Student: What surface does the binder cover? The target is the UPF0235 protein F1847_02835 from Thermodesulfobacterium: MVLEVKVHPEKKKDRVLGYKLPNFLEVELRAKPQNNQANEALKQLLSTIFKISEGQIKIIKGKTQPKKLVNLEGLDQSQFEVYIKKFLKKE

The starting design is a 93-residue minibinder: GEEEEEAYRRALRALRAMKAAGQEEALRQLRAALQRPNALAVRYDRYYFYVSPDGRLFIFDEDEEDEEEGEEYEYLERERAEAAARALREVLQ

The two are predicted to dock like this:
């Protein structure tokens, strides 16, 4: 599936601020916005949330922008809400 | 304008590649998603075909770098989405 992500860099911790169906996620990352740092941190966070490898995660648009489109290989839209709700219960 | 026609030609190239590969059912799914949006993504080769929840078709080439968008990016984004929808209708004629 493709996920629409709004990223807020340079925060205290990596966390999910909220989500909106069918495919929107808003996150905070400790990493700085430049280069690969925020993008790598995003992939690590998404890997943890959705139980997929980082190799299944590709930023397809907005690599240098806070609003990004991200492909999650092997995840479908019905699984999105299940995984994100489970993750938010543990936070 | 000239930018709209370039966006149309790029979209047409990508959609024709998908049709030539026999992926016509995926093309019909993209068309259906434009009419009743519920976020749909289709990948073919180096292309990502994305229909947003608000019913806009975007086509991304994995081998192309991101464009830097200015303050008018929303207008250009809408124009590109309209061009892609036009190209999809032509390919499915």
């Amino acid at each position: 599936m493709v996920l629409e992500v709004k990223v807020h860099p340079e925060k205290k911790k990596d966390r999910v601020l909220g989500y909106k169906l069918p495919n929107f996620l808003e996150v905070e990352l400790r990493a700085k916005p430049q280069n690969n740092q925020a993008n790598e941190a995003l992939k690590q966070l998404l890997s943890t949330i959705f139980k997929i490898s980082e190799g299944q995660i590709k930023i397809i648009k907005g690599k240098t922008q806070p609003k990004k489109l991200v492909n999650l290989e092997g995840l479908d839209q019905s699984q999105f809400e299940v995984y994100i709700k489970k993750f938010l219960k543990k936070e | 304008g000239e930018e709209e026609e370039e966006a149309y030609r790029r979209a047409l190239r990508a959609l024709r590649a998908m049709k030539a590969a026999g992926q016509e059912e995926a093309l019909r799914q993209l068309r259906a998603a434009l009419q009743r949006p519920n976020a749909l993504a289709v990948r073919y080769d180096r292309y990502y075909f994305y229909v947003s929840p608000d019913g806009r078709l975007f086509i991304f080439d994995e081998d192309e770098e991101d464009e830097e968008e200015g303050e008018e990016y929303e207008y250009l984004e809408r124009e590109r989405a309209e061009a892609a929808a036009r190209a999809l209708r032509e390919v499915l004629q």

Tutor: It covers a patch of the target's strands, including Val2, Glu4, Ile60 and Leu69, flanked by the Pro22–Asn23 loop and the loop from Gly62 to Pro66. All structures and outcomes here are computed rather than measured, so real binding may differ.

Student: Would leucine in place of Tyr50, on the binder's second strand, disrupt binding?

Tutor: Yes, predicted binding is severely disrupted. Tyrosine lies against the target's Val2, Glu4 and Leu69 and hydrogen bonds to Glu4 and Asn23. Leucine yields no reliable bound arrangement, probably because it lacks both the broad ring and the hydroxyl.

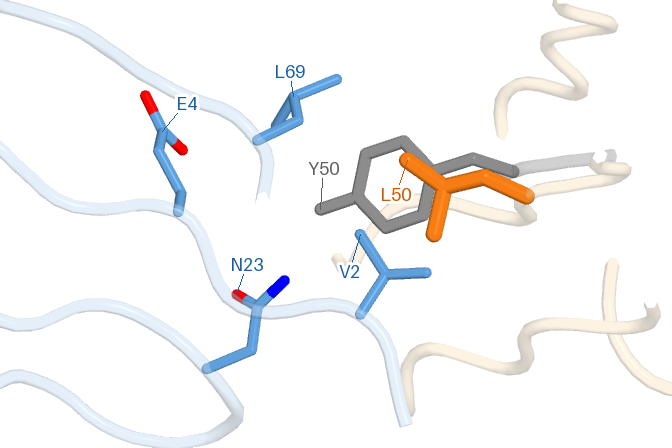
Leucine in place of Tyr50 by target Val2, Glu4, Asn23 and Leu69, with the old side chain gray, the new one orange and target residues blue. The close-ups each come from a single predicted structure, whose polar contacts are dashed; the text follows the consensus of the predictions, so the two can differ.

Student: How would tyrosine in place of the binder's loop residue Pro53 change engagement?

Tutor: It is predicted to weaken engagement. Tyrosine keeps proline's contact with target Pro22 and adds Asn23 and a hydrogen bond to Gln77. However, binder Phe60 loses target Ile60 amid other shifts, so the bulkier ring may unsettle the wider fit.

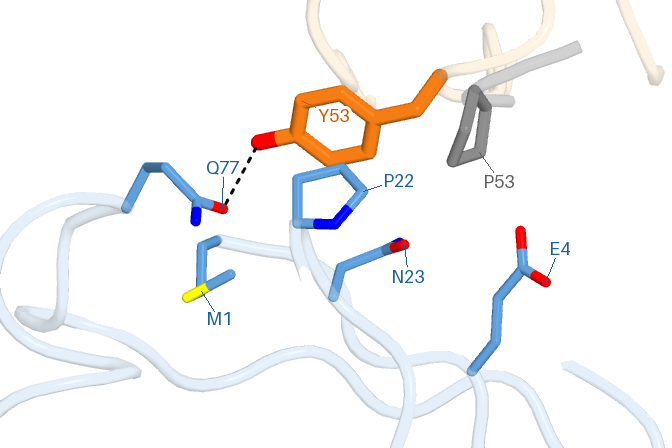
Tyrosine in place of Pro53 near target Pro22, Asn23 and Gln77.

Student: Up, down or flat: how does leucine in place of Ala41, on the binder's first strand, affect binding?

Tutor: Up, in the prediction. Alanine reaches only target Val2, while leucine also reaches Ile60 and Asn71, plausibly filling space on a largely nonpolar patch. This becomes the best design so far, and later mutations build on it.

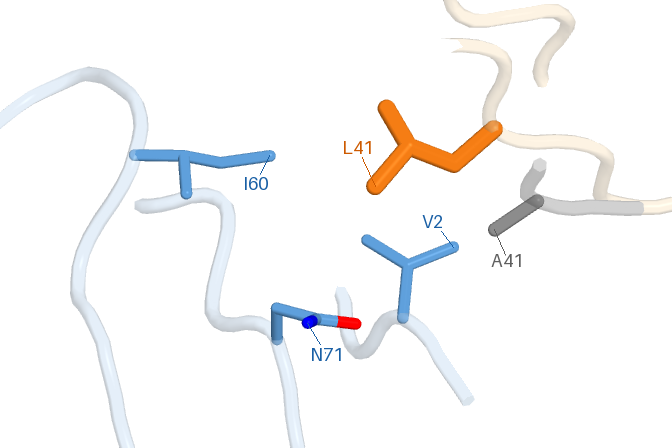
Leucine in place of Ala41 near target Val2, Ile60 and Asn71.

Student: Would glutamine in place of the binder's loop residue Glu69 strengthen its grip?

Tutor: Yes, a stronger grip is expected, and the mutation stays. Glutamate only grazes target Gln65. Glutamine rests against Gln65 and Lys67, makes a backbone hydrogen bond with Gln65, and bonds to Lys67's backbone. Its amide can donate a hydrogen bond where a carboxylate cannot, which may explain the gain.

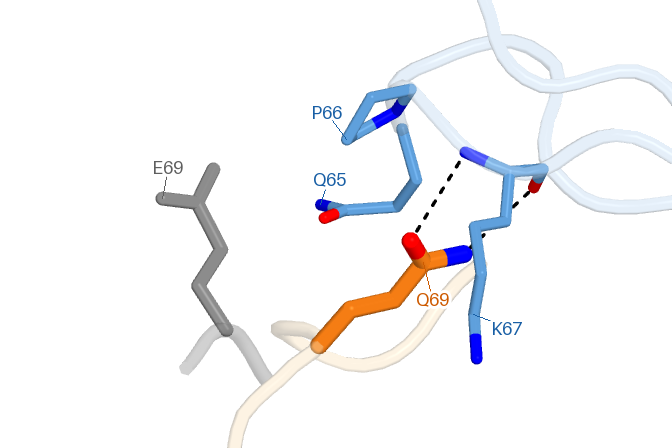
Glutamine in place of Glu69 near target Gln65, Pro66 and Lys67.

Student: Do leucine in place of Ser52, histidine in place of Phe60 and glutamate in place of Asp66 together damage binding?

Tutor: They do; predicted binding suffers greatly, and no dependable complex emerges. Beforehand, Ser52 skims target Glu4, Phe60 contacts target Lys61 and Leu69, and Asp66 hydrogen bonds to the target backbone from Gly62 to Thr64. No single mutation can be blamed.

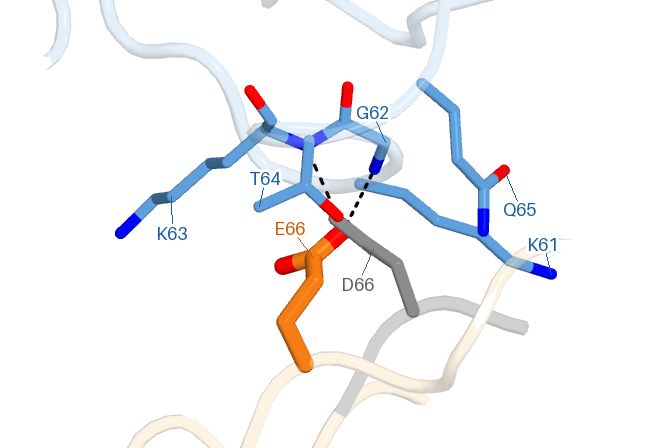
Glutamate in place of Asp66 beside the target stretch from Lys61 to Gln65.

Student: Would threonine in place of the binder's Leu41 disrupt binding?

Tutor: Yes, modelled binding falls sharply. Threonine retains target Val2 but gives up Ile60 and Asn71, and binder Glu74 loses a salt bridge to target Lys67. A short, partly polar side chain seems to cover this patch poorly.

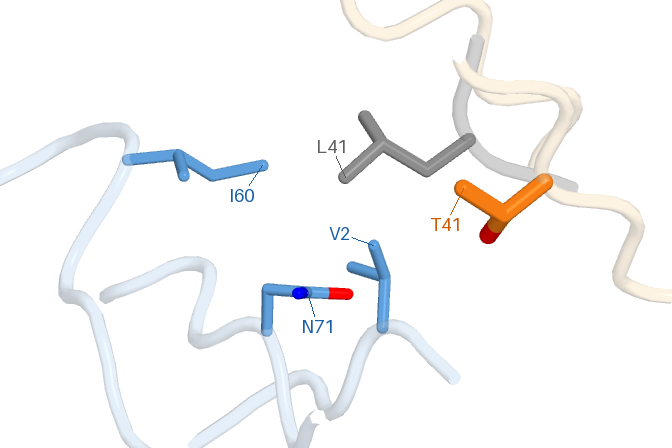
Threonine in place of Leu41 near target Val2, Ile60 and Asn71.

Student: How would asparagine in place of Phe60, on the binder's third strand, change engagement?

Tutor: It weakens predicted engagement greatly. Phenylalanine spans the target's Lys61 and Leu69, whereas asparagine touches only Lys61. The small amide is probably a poor substitute for a ring covering leucine's hydrocarbon surface.

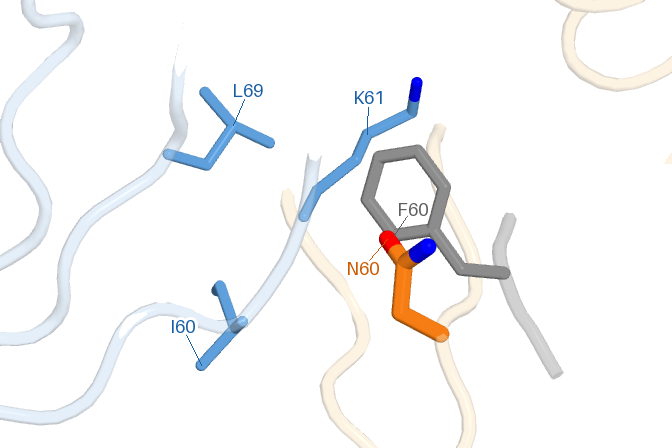
Asparagine in place of Phe60 near target Ile60, Lys61 and Leu69.

Student: Is binding up, down or flat with arginine in place of Asn38, glutamine in place of Arg43 and proline in place of Glu68?

Tutor: Up, by prediction, and all three are kept. Gln43 removes a positive charge near target Lys58, which may relieve repulsion. Binder position 38 has no lasting target contact either way, position 68 still just brushes target Gln65, and the Glu74 salt bridge is lost. The credit belongs to the group.

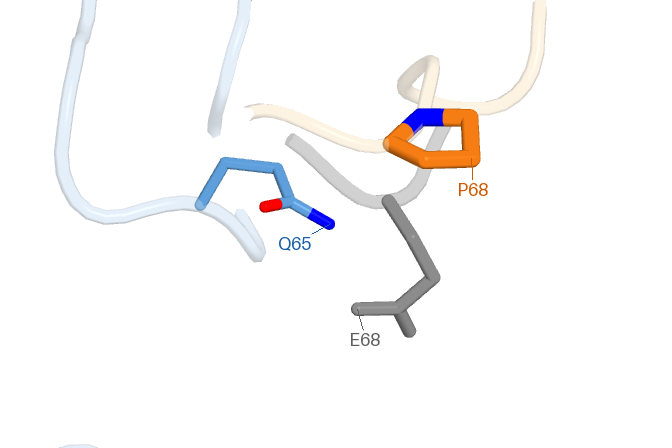
Proline in place of Glu68 near target Gln65.

Student: Would proline in place of Ala39, valine in place of Ile59 and glutamine in place of Glu77 strengthen the binder's grip?

Tutor: Yes, predicted binding strengthens, making this the best design so far. On the binder's first strand, Ala39 only grazes target Val2 and Asn23, whereas proline nestles against Pro22 and Asn23. Binder Val59 makes no sustained contact, and binder Gln77 skims target Lys61. Binder Glu64 and Glu74 gain salt bridges to Lys61 and Lys67, though Leu41 loses target Ile60. The mutations' separate contributions are unknown.

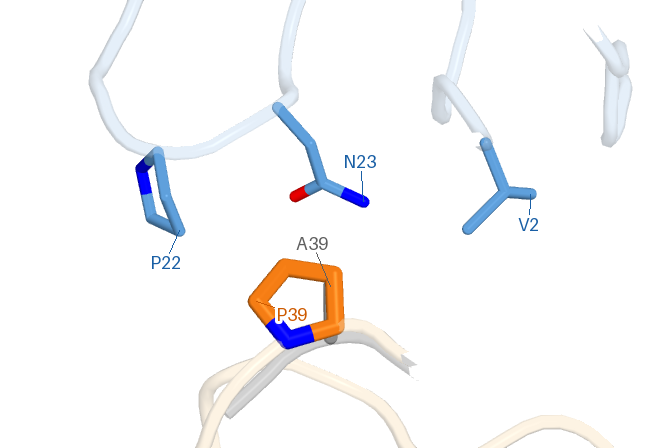
Proline in place of Ala39 near target Val2, Pro22 and Asn23.

Student: Assess whether serine in place of the binder's Gln69 damages binding.

Tutor: It does; computed binding suffers badly. Glutamine's packing and hydrogen bonds with target Gln65 and Lys67 all disappear. Serine is polar too, but apparently too short to reach.

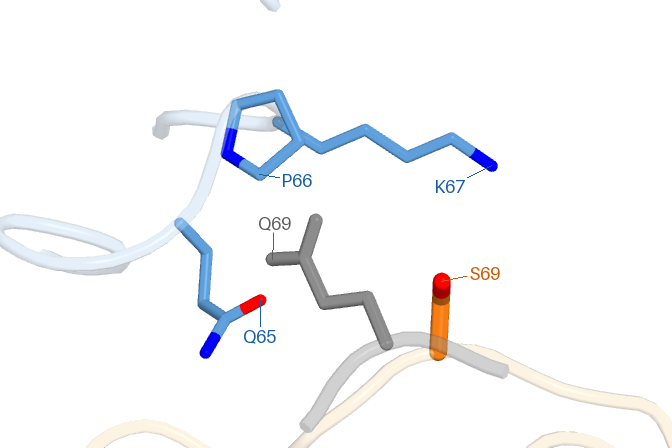
Serine in place of Gln69 near target Gln65, Pro66 and Lys67.

Student: Would arginine in place of the binder's Tyr50 disrupt binding?

Tutor: Yes, a large loss is predicted. Arginine forms a salt bridge with target Glu4 and still touches Leu69, but gives up Val2 and the hydrogen bond to Asn23. Like the leucine design, this suggests that the site needs tyrosine's ring and hydroxyl, for which a charge pair does not compensate.

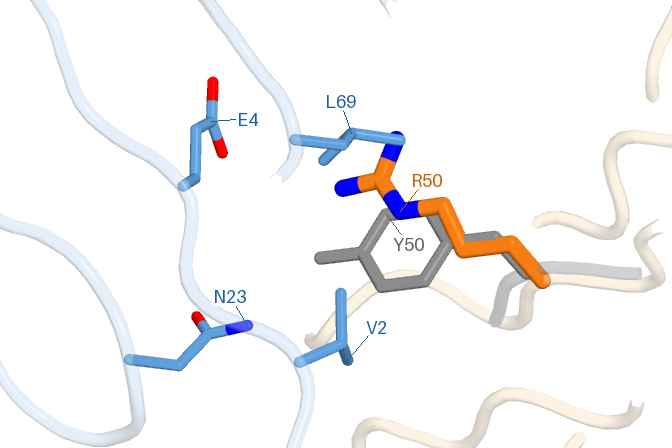
Arginine in place of Tyr50 near target Val2, Glu4, Asn23 and Leu69.

Student: How would valine in place of the binder's Phe60 change engagement?

Tutor: Modelled engagement becomes far weaker. The ring now covers target Ile60, Lys61 and Leu69, while valine keeps only Lys61, and the salt bridges to Lys61 and Lys67 also go. Since polar asparagine and nonpolar valine both fall short, size and shape probably matter here.

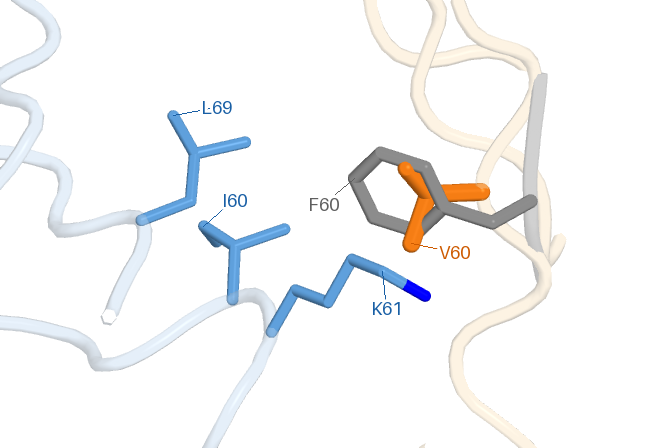
Valine in place of Phe60 near target Ile60, Lys61 and Leu69.

Student: Up, down or flat: what does valine in place of the binder's Leu41 do?

Tutor: Down, in the prediction. Valine holds on to target Val2 but loses Asn71. Alanine, threonine and valine all reach only Val2, so leucine's length is its likely advantage. The drop is milder than with threonine, perhaps because valine is wholly nonpolar, although the designs also differ elsewhere.

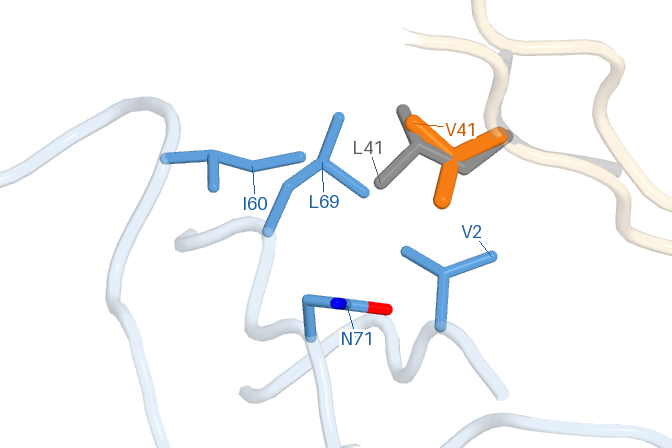
Valine in place of Leu41 near target Val2, Ile60, Leu69 and Asn71.

Student: Would threonine in place of the binder's loop residue Asp66 strengthen its grip?

Tutor: No, the predicted grip is much weaker. Aspartate hydrogen bonds to the target backbone at Gly62, Lys63 and Thr64, and to Thr64's side chain. Threonine merely leans on Gln65. A carboxylate is well suited to gathering a loop's backbone NH groups, and a lone hydroxyl apparently cannot do that job.

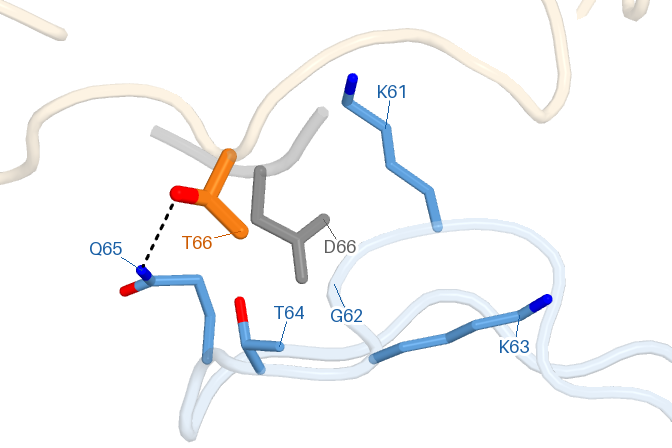
Threonine in place of Asp66 beside the target stretch from Lys61 to Gln65.

Student: Assess whether histidine in place of the binder's Gln69 damages binding.

Tutor: It does; a steep decline is expected. Histidine only brushes target Gln65, losing glutamine's hydrogen bonds and its contact with Lys67. It can donate hydrogen bonds, but its rigid ring may not place a donor where the flexible glutamine does.

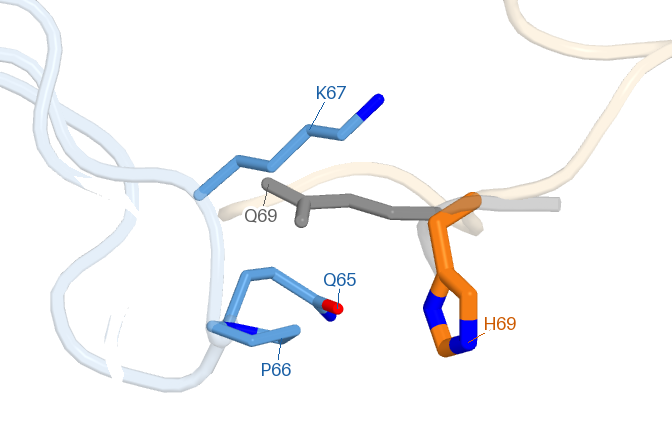
Histidine in place of Gln69 near target Gln65, Pro66 and Lys67.

Student: Would glutamate in place of the binder's Gln69, restoring the starting residue, disrupt binding?

Tutor: Yes, predicted binding drops, though less than with serine or histidine. Glutamate still lies against target Lys67 but loses the hydrogen bonds to it and to Gln65. The two side chains are nearly the same shape, which again points to the amide's donor, even beside a positive lysine.

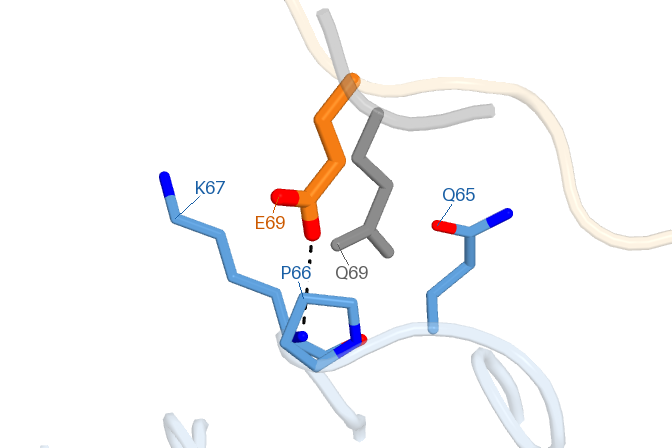
Glutamate in place of Gln69 near target Gln65, Pro66 and Lys67.

Student: How would tryptophan in place of Tyr48, aspartate in place of Glu62 and leucine in place of Gln69 change the binder's engagement?

Tutor: Together they greatly weaken predicted engagement. On the binder's second strand, tryptophan keeps target Ile60 but loses tyrosine's hydrogen bond to Lys58, and Asp62 drops glutamate's faint contact with that lysine. The new leucine touches target Lys61 and Lys67 and keeps the backbone bond with Gln65, but loses the bond to Lys67's backbone. New backbone bonds elsewhere evidently do not compensate, and the blame cannot be divided.

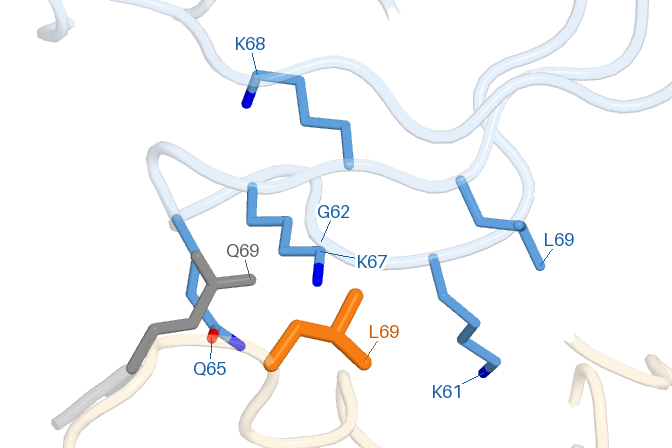
Leucine in place of Gln69 near target Lys61, Gln65 and Lys67, with the old binder laid onto the new pose.

Student: Which design comes out best overall?

Tutor: The one carrying Arg38, Pro39, Leu41, Gln43, Val59, Pro68, Gln69 and Gln77. It is predicted to bind far better than the start, with a confidently modelled interface. Its sequence is: GEEEEEAYRRALRALRAMKAAGQEEALRQLRAALQRPRPLLVQYDRYYFYVSPDGRLFVFDEDEEDEPQGEEYEYLQRERAEAAARALREVLQ

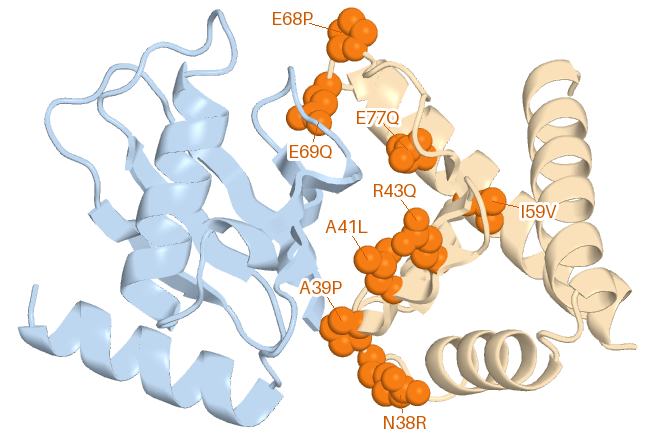
The whole final complex, with the target pale blue, the binder pale orange and side chains that differ from the start as orange spheres.

Student: What does this target want from a binder?

Tutor: The predictions favor large side chains over its strands. Binder position 50 wants tyrosine, covering target Val2 and Leu69 while bonding to Glu4 and Asn23. Position 60 wants a broad nonpolar ring across target Ile60, Lys61 and Leu69, and position 41 wants leucine's reach from Val2 to Asn71.

Along the target's Gly62 to Lys67 stretch, they favor precise backbone hydrogen bonding, from aspartate at binder position 66 and glutamine at 69. The best design also sets Pro39 and Pro53 against target Pro22 and Asn23, Tyr48 against Lys58 and Ile60, and Glu64 and Glu74 opposite Lys61 and Lys67, though of these only Pro53 is tested alone.

They argue against shrinking binder positions 41, 50 or 60, trading Tyr50 for a salt bridge, putting a bulky ring at 53, or assuming that any polar residue will do at 66 or 69. Positive charge near target Lys58 may also be worth avoiding, though that evidence comes from grouped mutations.